Q: The target is the Kre9/Knh1-like N-terminal domain-containing protein from Aspergillus, named for a yeast cell wall synthesis family, and the binder is a 116-residue nanobody.

Target: MRFTLACLAALASSAAAYMVNAPMTGDQVPIQAGTIITWSAVDTDQPTFDLWLVNMRHFEPYARQIGQGINRDAQTYRVQGVSGVPPNTGYQFNFVRHGADANEAKERPLAQSGDFTVYGEGTV

Starting binder: EVQLVESGGGLVQPGRSLTLSCAASGFTSSDPPMGWYRQAPGKQRELVAAIIGDILEYADSVKGRFTISRDNAKNSIYLQMNSLRPEDTALYYCAAREEYSAPFYWGQGTQVTVSS

Predicted structure:
Amino acid sequence: MRFTLACLAALASSAAAYMVNAPMTGDQVPIQAGTIITWSAVDTDQPTFDLWLVNMRHFEPYARQIGQGINRDAQTYRVQGVSGVPPNTGYQFNFVRHGADANEAKERPLAQSGDFTVYGEGTV
Amino acid sequence: EVQLVESGGGLVQPGRSLTLSCAASGFTSSDPPMGWYRQAPGKQRELVAAIIGDILEYADSVKGRFTISRDNAKNSIYLQMNSLRPEDTALYYCAAREEYSAPFYWGQGTQVTVSS
């Protein structure tokens, strides 16, 4: 059925073993109303992570912690009620080691989502 | 050590054009994010234009009138400012950062005055 080969292939790709499956590149994310992040991980990944919203695609970098101590094994997390995010393209969710500061969150994430758009609801 | 040197400011009449230059040195990256800010008297400094790799970013107030460009051979960026208006009067600063670094490096500023 599932071989140890499939497990070995997963371990062989574990250099960035956390993998954010949603949001995907090009998604339109209603960050204030809510969205769900999904991921896969392996047993050797850090058992918890902090969640940061980042945007490194614009000259003024954006980074904001929006969750902390999230359980690796839950494989989903609901983000809602995040206000004050400027509408723009190029946002990502970064998974970061627990306790990292903003510079580490921007520079050395464990994993990143695809680039998604946060859109403004009636403010622009 | 990182250095940014602006030039090209001056006094111009409304409707005319001006080109600002910023020469960069000392960066680790070959293509660091760079841009232009301006600060008018009594106002907060605002981003005017930036170039991040192939991405160009402009303030709404200058779209269609200003163009940022880069010459990597000269480690320089330029701001072509067309159809200048009195409200474009400001001290213009070159700014840059390493790709993921938080600290910005700043030039000394070059004055642009648009007046008849």
């Amino acid at each position: 059925m599932r071989f140890t080969l499939a497990c070995l292939a997963a371990l062989a790709s574990s250099a960035a073993a956390y993998m954010v499956n949603a949001p995907m590149t090009g998604d339109q994310v209603p960050i204030q109303a809510g969205t769900i992040i999904t991921w896969s991980a392996v047993d050797t990944d850090q058992p918890t992570f902090d969640l940061w919203l980042v945007n490194m695609r614009h000259f003024e970098p954006y980074a904001r912690q929006i969750g902390q101590g999230i359980n690796r094994d839950a494989q989903t997390y609901r983000v809602q009620g995040v206000s004050g995010v400027p509408p723009n393209t190029g946002y990502q969710f970064n998974f970061v080691r627990h306790g990292a500061d903003a510079n580490e969150a921007k520079e050395r994430p464990l994993a990143q989502s695809g680039d998604f758009t946060v859109y403004g609801e009636g403010t622009v | 050590e990182v250095q940014l040197v602006e030039s090209g400011g001056g006094l111009v009449q409304p409707g005319r054009s001006l080109t600002l230059s910023c020469a960069a040195s000392g960066f680790t990256s070959s293509d660091p994010p760079m841009g232009w800010y301006r600060q008018a008297p009594g106002k907060q400094r605002e981003l005017v234009a930036a170039i991040i790799g192939d991405i160009l970013e402009y303030a709404d107030s200058v779209k269609g009138r200003f163009t940022i460009s880069r010459d990597n051979a000269k480690n320089s960026i330029y701001l072509q400012m067309n159809s200048l208006r009195p409200e474009d009067t400001a001290l213009y600063y070159c700014a840059a950062r390493e790709e993921y670094s938080a600290p910005f490096y700043w030039g000394q500023g070059t004055q642009v005055t648009v007046s008849s």

How does the starting design sit on the target?

A: It has no reliable predicted position. All the structures and effects discussed here are computed predictions, plausible but unconfirmed by measurement. Residues are numbered sequentially along each chain, without an antibody numbering scheme. Each candidate is built on and compared with the baseline, the best design so far, and its substitutions carry forward only if it does better.

Q: Which way does affinity move with phenylalanine 104 to leucine, in the binder's CDR3 loop?

A: It is predicted to stay about level. A smaller hydrophobic side chain replaces the ring, but neither version settles into a dependable pose. Phe104 stays.

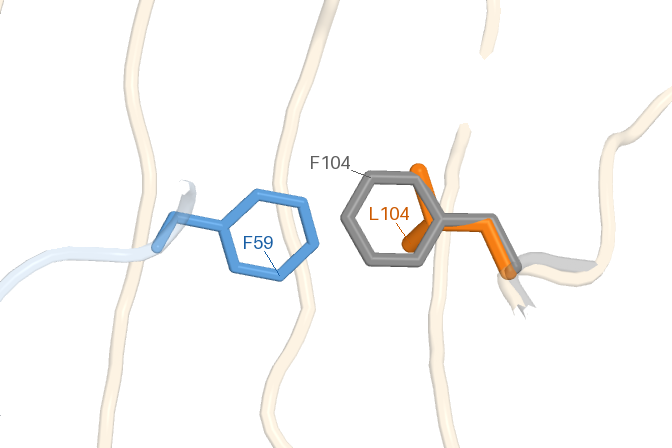
Phenylalanine 104 to leucine, with the old side chain in gray, the new one in orange and target Phe59 in blue. In every panel, a dashed line is a polar contact in that particular model; the discussion ignores those that don't recur across predictions.

Q: Would glutamate 57 to leucine, in CDR2, strengthen the binder's grip?

A: No, the predicted grip weakens. The substitution trades a negative charge for a hydrophobic group, but with both poses uncertain, no contact explains the decline.

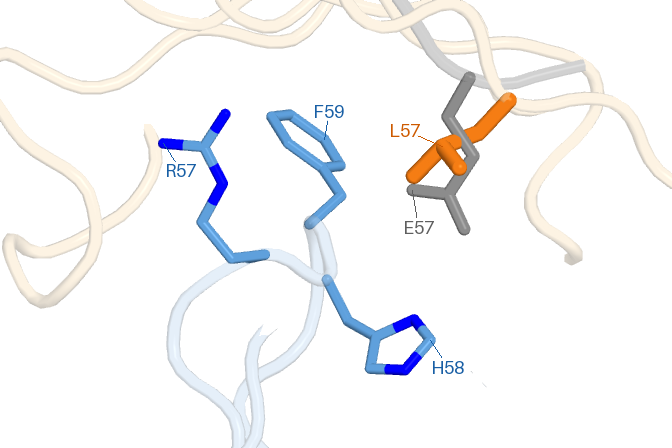
Glutamate 57 to leucine, with target Arg57, His58 and Phe59.

Q: What would you expect from glycine 35 to arginine, isoleucine 52 to phenylalanine and serine 101 to lysine together?

A: Probably weaker binding, by the prediction. This candidate adds bulk to all three CDRs, along with two positive charges. Its placement remains unresolved, and no single substitution can be blamed.

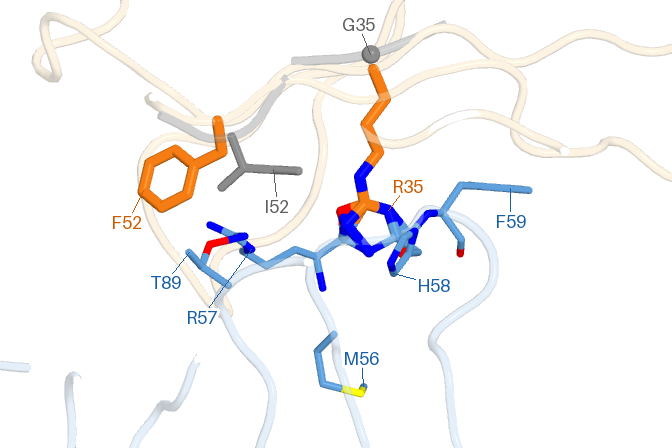
Isoleucine 52 to phenylalanine and glycine 35 to arginine, with target Met56 through Phe59 and Thr89.

Q: If you tried isoleucine 52 to valine with alanine 102 to valine, what would you anticipate?

A: An improvement in predicted binding, making this the new baseline. The binder now takes a well-defined pose. Its Val52, in CDR2, rests against Arg57, His58 and Phe59 in a target loop. Its Val102, in CDR3, lies against the target's helical residues Asn103, Lys106 and Glu107, and makes a backbone hydrogen bond to Glu107. Trimming one side chain and enlarging the other may let both surfaces meet, though their contributions cannot be separated.

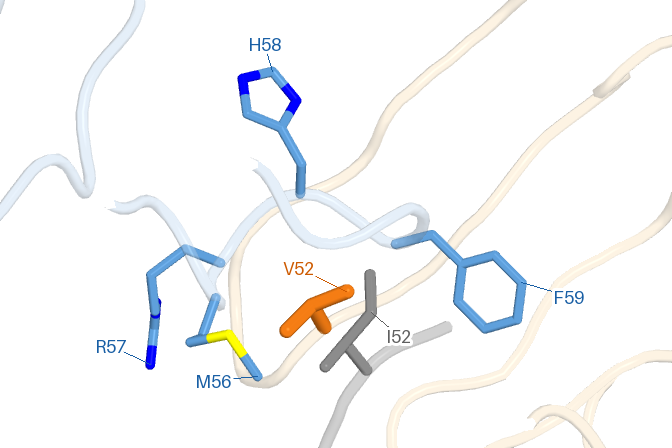
Isoleucine 52 to valine, with target Met56, Arg57, His58 and Phe59.

Q: How does binding shift, if at all, with glycine 35 to methionine, in CDR1?

A: It shifts sharply downward in the prediction. Binder Gly35 only grazes target Phe59, and with methionine the defined pose is lost. Having no side chain, glycine probably leaves room for the target's ring that methionine would take up.

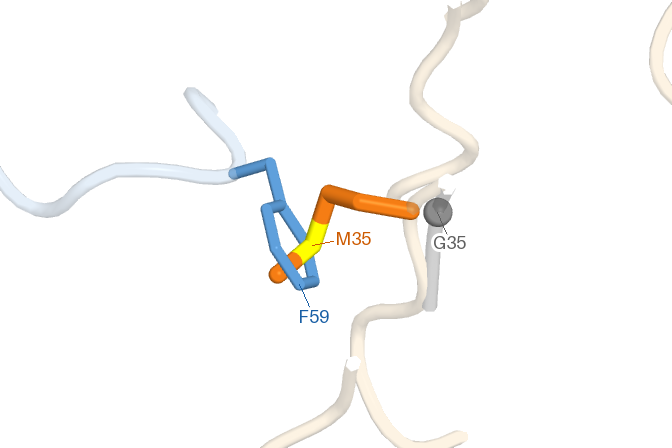
Glycine 35 to methionine, with target Phe59.

Q: Where does affinity go with valine 52 to tyrosine and alanine 96 to phenylalanine?

A: Downward, as modelled. In the baseline, Val52 fits against target Arg57, His58 and Phe59, while Ala96 in CDR3 just brushes Phe59. With both aromatic replacements the placement becomes uncertain. Crowding is plausible, but either ring could be responsible.

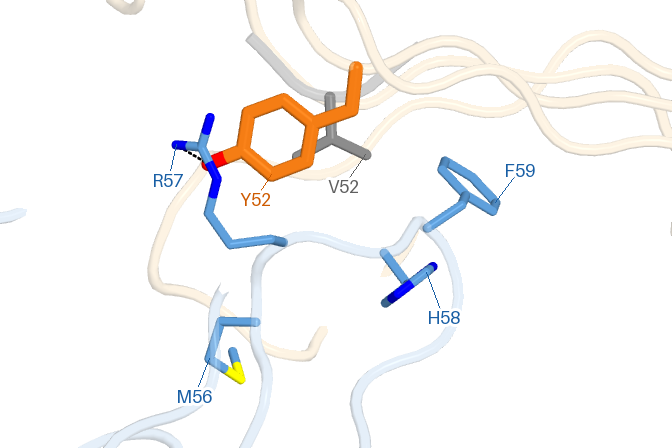
Valine 52 to tyrosine, with target Met56, Arg57, His58 and Phe59.

Q: Would arginine 97 to histidine with valine 102 to threonine, both in CDR3, tighten the grip?

A: No, it is predicted to loosen. Binder Arg97 hydrogen-bonds to the backbone of target Met56, His58 and Phe59 and leans on Pro61. Histidine is probably too short to span those sites. Threonine keeps valine's shape but puts a hydroxyl in place of a methyl beside the target helix. Together they leave no reliable pose.

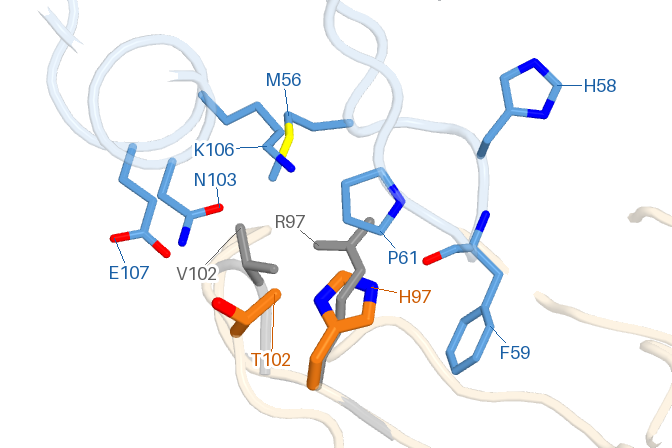
Arginine 97 to histidine and valine 102 to threonine, with target Met56, His58, Phe59, Pro61, Asn103, Lys106 and Glu107.

Q: What do you expect arginine 97 to leucine to do alone?

A: It is expected to weaken binding greatly, and the pose becomes unclear. Leucine is hydrophobic but cannot donate side-chain hydrogen bonds. This candidate isolates binder Arg97 and suggests that its bonds to the target loop's backbone anchor the interface.

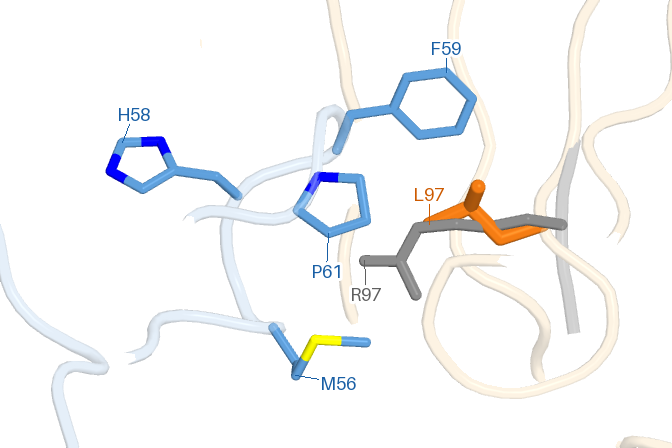
Arginine 97 to leucine, with target Met56, His58, Phe59 and Pro61.

Q: What outcome would you anticipate for aspartate 54 to glycine, in CDR2?

A: Essentially no change in predicted binding, so Asp54 stays. Its salt bridge to target Arg57 disappears and glycine makes no lasting contact, while binder Leu47 gains packing against target Phe59. Either the salt bridge is worth little, as is common for ion pairs exposed to water, or the new packing compensates.

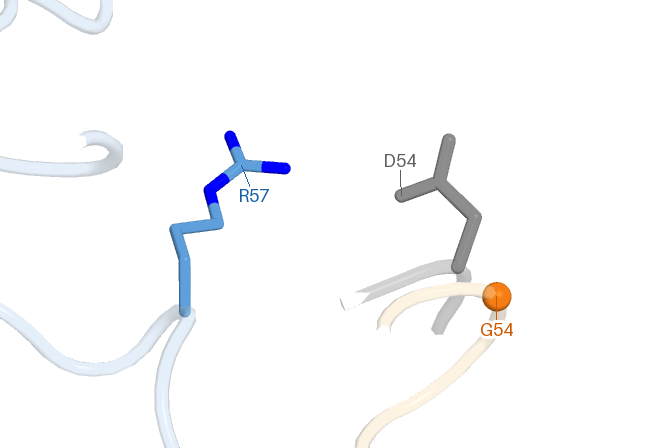
Aspartate 54 to glycine, with target Arg57.

Q: Can you tell me how binding shifts with aspartate 54 to tyrosine plus arginine 97 to tryptophan?

A: Steeply downward, by the prediction, with no dependable pose. Tyrosine lacks the charge to pair with target Arg57, and tryptophan's rigid ring has only one hydrogen-bond donor to offer the target backbone. Losing binder Arg97 could be enough, judging from the leucine candidate, though tyrosine may contribute.

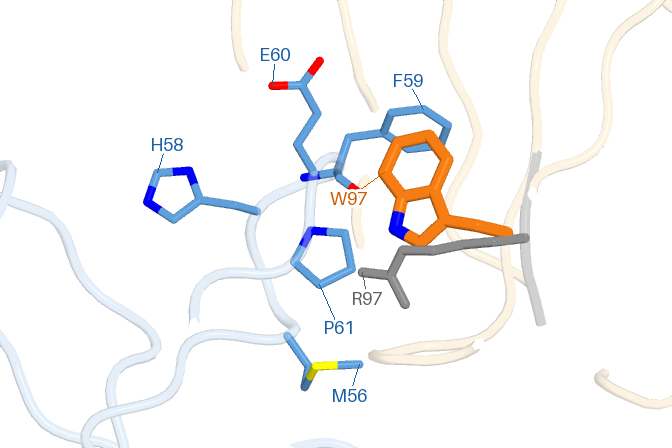
Arginine 97 to tryptophan, with target Met56 and His58 through Pro61.

Q: In which direction does alanine 95 to tyrosine move affinity?

A: Far downward, as computed. Binder Ala95, at the start of CDR3, sets its methyl group against target Phe59. Tyrosine probably competes with that ring for space, and the candidate loses its defined placement.

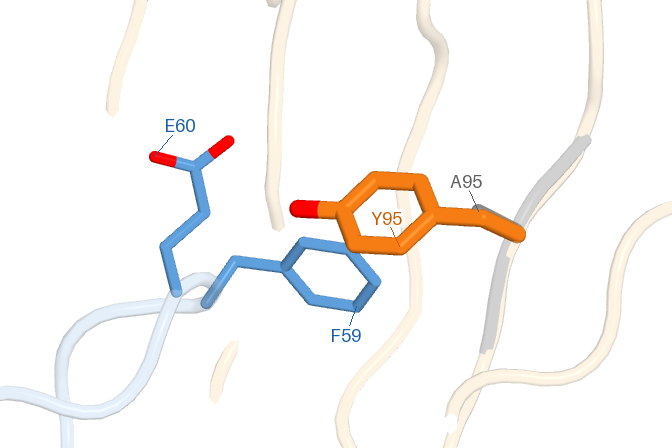
Alanine 95 to tyrosine, with target Phe59 and Glu60.

Q: Would alanine 50 to phenylalanine with glutamate 57 to serine strengthen the hold?

A: No, the modelled hold is much weaker and the pose unresolved. In the baseline's CDR2, Ala50 touches target Phe59, while Glu57 rests on target His58 and hydrogen-bonds to it and to the Phe59 backbone. Phenylalanine may crowd the target's ring, and serine may not reach those partners. The pair does not show which matters more.

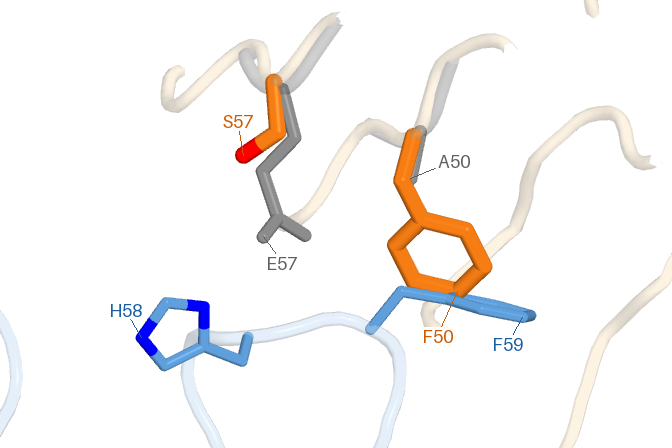
Glutamate 57 to serine and alanine 50 to phenylalanine, with target His58 and Phe59.

Q: What should alanine 95 to leucine and serine 101 to glycine do to binding strength?

A: The prediction is a large loss, with no settled pose. Binder Ser101 only skims target Met56, Pro61 and Glu107, though glycine could make CDR3 floppier. Leucine enlarges the side chain facing target Phe59. That echoes the tyrosine result at position 95, without isolating crowding as the cause.

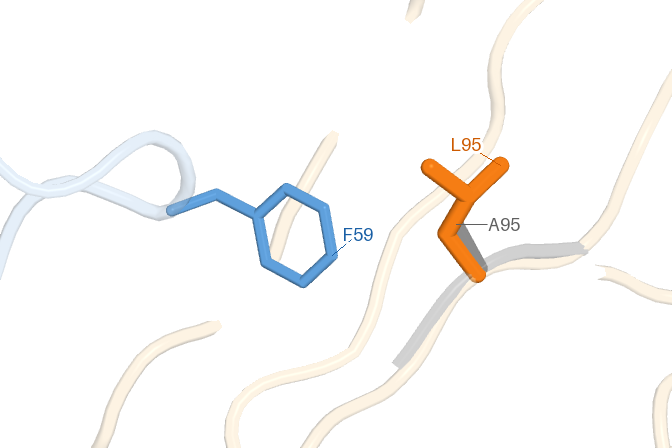
Alanine 95 to leucine, with target Phe59.

Q: If you tried proline 33 to lysine with valine 102 to glutamate, what would follow?

A: A steep decline in predicted binding, and an uncertain placement. Pro33 in CDR1 offers target Phe59 a compact, rigid surface, unlike flexible, charged lysine. Glutamate replaces valine's nonpolar contact with a negative charge near target Glu107, which may repel it. Either change could do the damage.

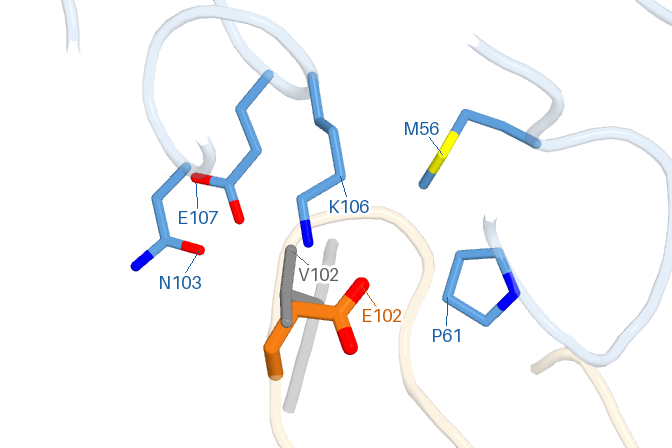
Valine 102 to glutamate, with target Met56, Pro61, Asn103, Lys106 and Glu107.

Q: How does binding shift with valine 102 to isoleucine?

A: It is predicted to shift downward. Isoleucine still meets target Asn103 and Lys106 but loses both the packing and the backbone hydrogen bond with Glu107. Binder Phe104 also leaves target Pro61, although binder Leu47 gains contact with Phe59. One extra carbon seems enough to disturb how CDR3 sits against the helix.

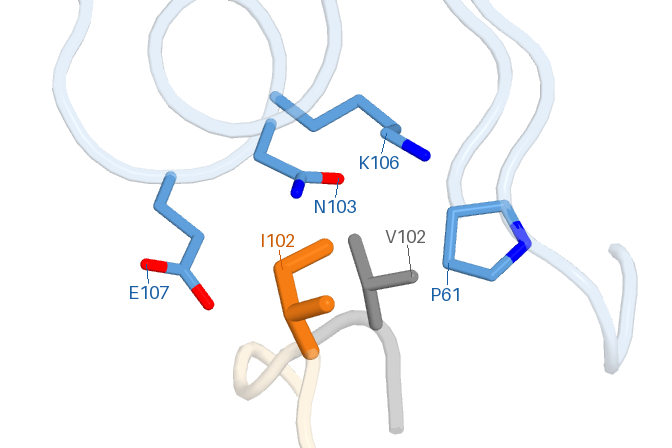
Valine 102 to isoleucine, with target Pro61, Asn103, Lys106 and Glu107.

Q: Which way does affinity move with isoleucine 55 to threonine, glutamate 57 to tyrosine and glutamate 99 to phenylalanine?

A: Upward in the prediction, and all three enter the baseline. In CDR3, Glu99 hardly reaches target Met56, whereas Phe99 lies against both Met56 and Arg57. An aromatic ring suits methionine's sulfur and arginine's flat, charged end.

CDR2 gives up contacts, however. Thr55 only brushes target Arg57, where isoleucine packs, and Tyr57 keeps none of glutamate's contacts with target His58 and Phe59. Binder Leu47 gains contact with Phe59, but the binder loses the Asp54 salt bridge, Ala95's contact with Phe59 and Phe104's with Pro61. Phe99 is a plausible source of the gain, but no candidate tests it alone.

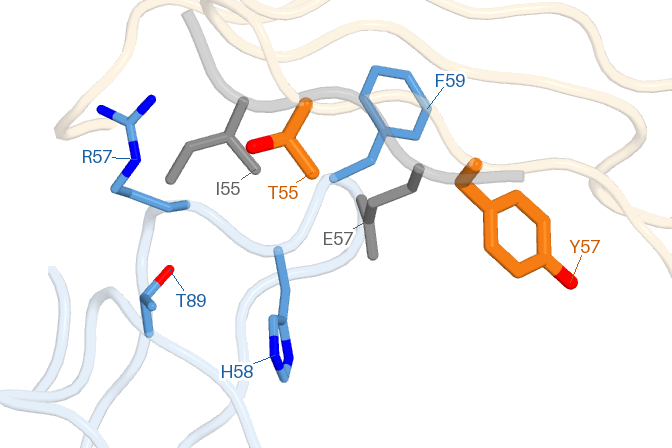
Glutamate 57 to tyrosine and isoleucine 55 to threonine, with target Arg57, His58, Phe59 and Thr89.

Q: Would proline 103 to lysine, in CDR3, strengthen the grip?

A: Yes, predicted binding strengthens, and Lys103 joins the baseline. Both residues only graze target Glu107, so direct contact does not explain it. Elsewhere, binder Ser101 gains a hydrogen bond to Glu107, and binder Ala95 and Phe104 return to target Phe59 and Pro61, respectively. Removing proline's constraint may let CDR3 settle better, and a positive charge near Glu107 may help.

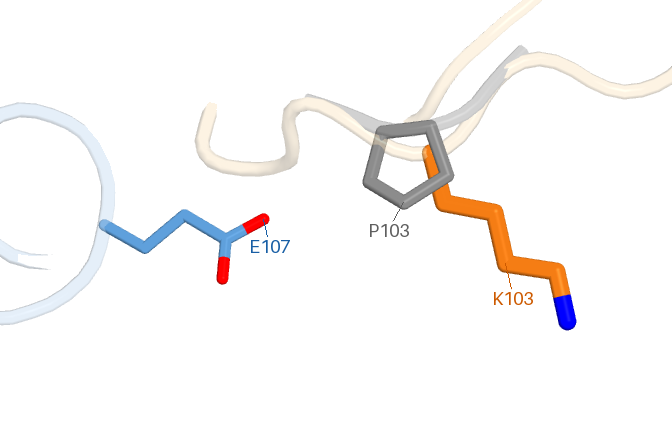
Proline 103 to lysine, with target Glu107.

Q: What would you expect from glycine 53 to leucine with valine 102 to leucine?

A: Much weaker predicted binding. Position 53 in CDR2 scarcely meets target Arg57 either way. Binder Leu102 keeps target Lys106 but exchanges Asn103 and Glu107 for Pro61 and Ala63, losing the backbone hydrogen bond. The bonds from binder Ser101 to Glu107 and from the Val52 backbone to target Arg57 also go, although Asp54 regains its salt bridge. As with isoleucine, a larger residue at 102 seems to fit poorly, but losing glycine's flexibility may matter too.

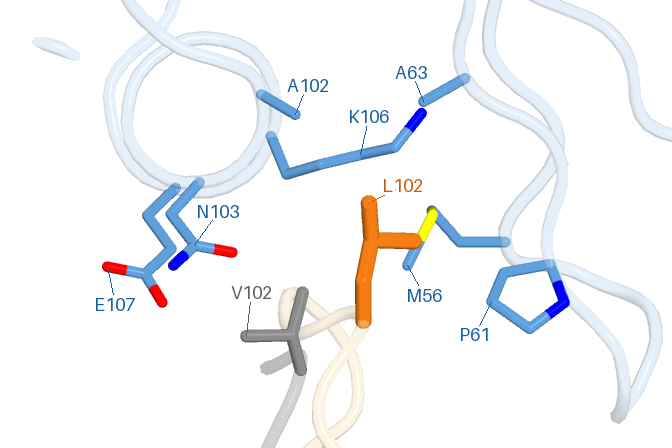
Valine 102 to leucine, with target residues including Pro61, Ala63, Asn103, Lys106 and Glu107.

Q: Which design comes out best overall?

A: The baseline carrying isoleucine 52 to valine, isoleucine 55 to threonine, glutamate 57 to tyrosine, glutamate 99 to phenylalanine, alanine 102 to valine and proline 103 to lysine. It is predicted to bind far better than the start, with a confidently modelled interface.

Final binder: EVQLVESGGGLVQPGRSLTLSCAASGFTSSDPPMGWYRQAPGKQRELVAAIVGDTLYYADSVKGRFTISRDNAKNSIYLQMNSLRPEDTALYYCAAREFYSVKFYWGQGTQVTVSS

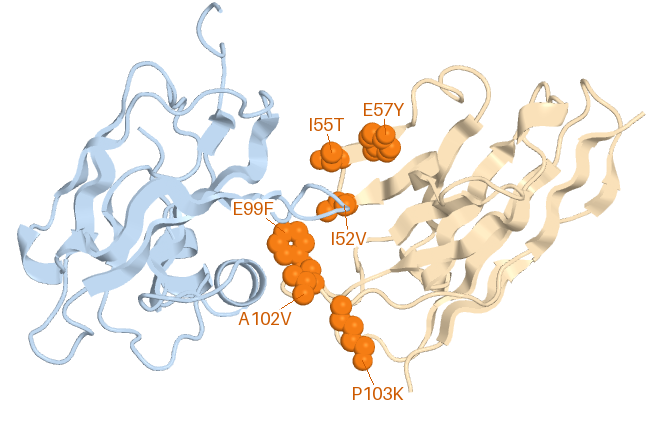
The whole final complex, with the target in pale blue, the binder in pale orange and the side chains that differ from the start as orange spheres.

Q: What does this target want from a binder?

A: The predictions favor a hydrophobic pocket around target Phe59, lined by binder Pro33, Ala50, Val52, Ala95 and Phe104 and the framework residues Tyr37 and Leu47. Tyr37 also hydrogen-bonds to target Glu60. The pocket appears to need room, since every candidate enlarging binder positions 35, 50, 52 or 95 fares worse, though often with other substitutions present.

Along the same target loop, they favor arginine at binder position 97 to bond with the backbone and, less certainly, an aromatic ring at 99 against Met56 and Arg57. At the target helix, they favor compact valine at binder position 102, with its backbone and Ser101 bonding to Glu107, and lysine over proline at 103. The polar contacts of binder Asp54 and Glu57 appear dispensable in the final design. The changes to avoid are filling the space around target Phe59, replacing binder Arg97, and making binder position 102 larger or more polar than valine.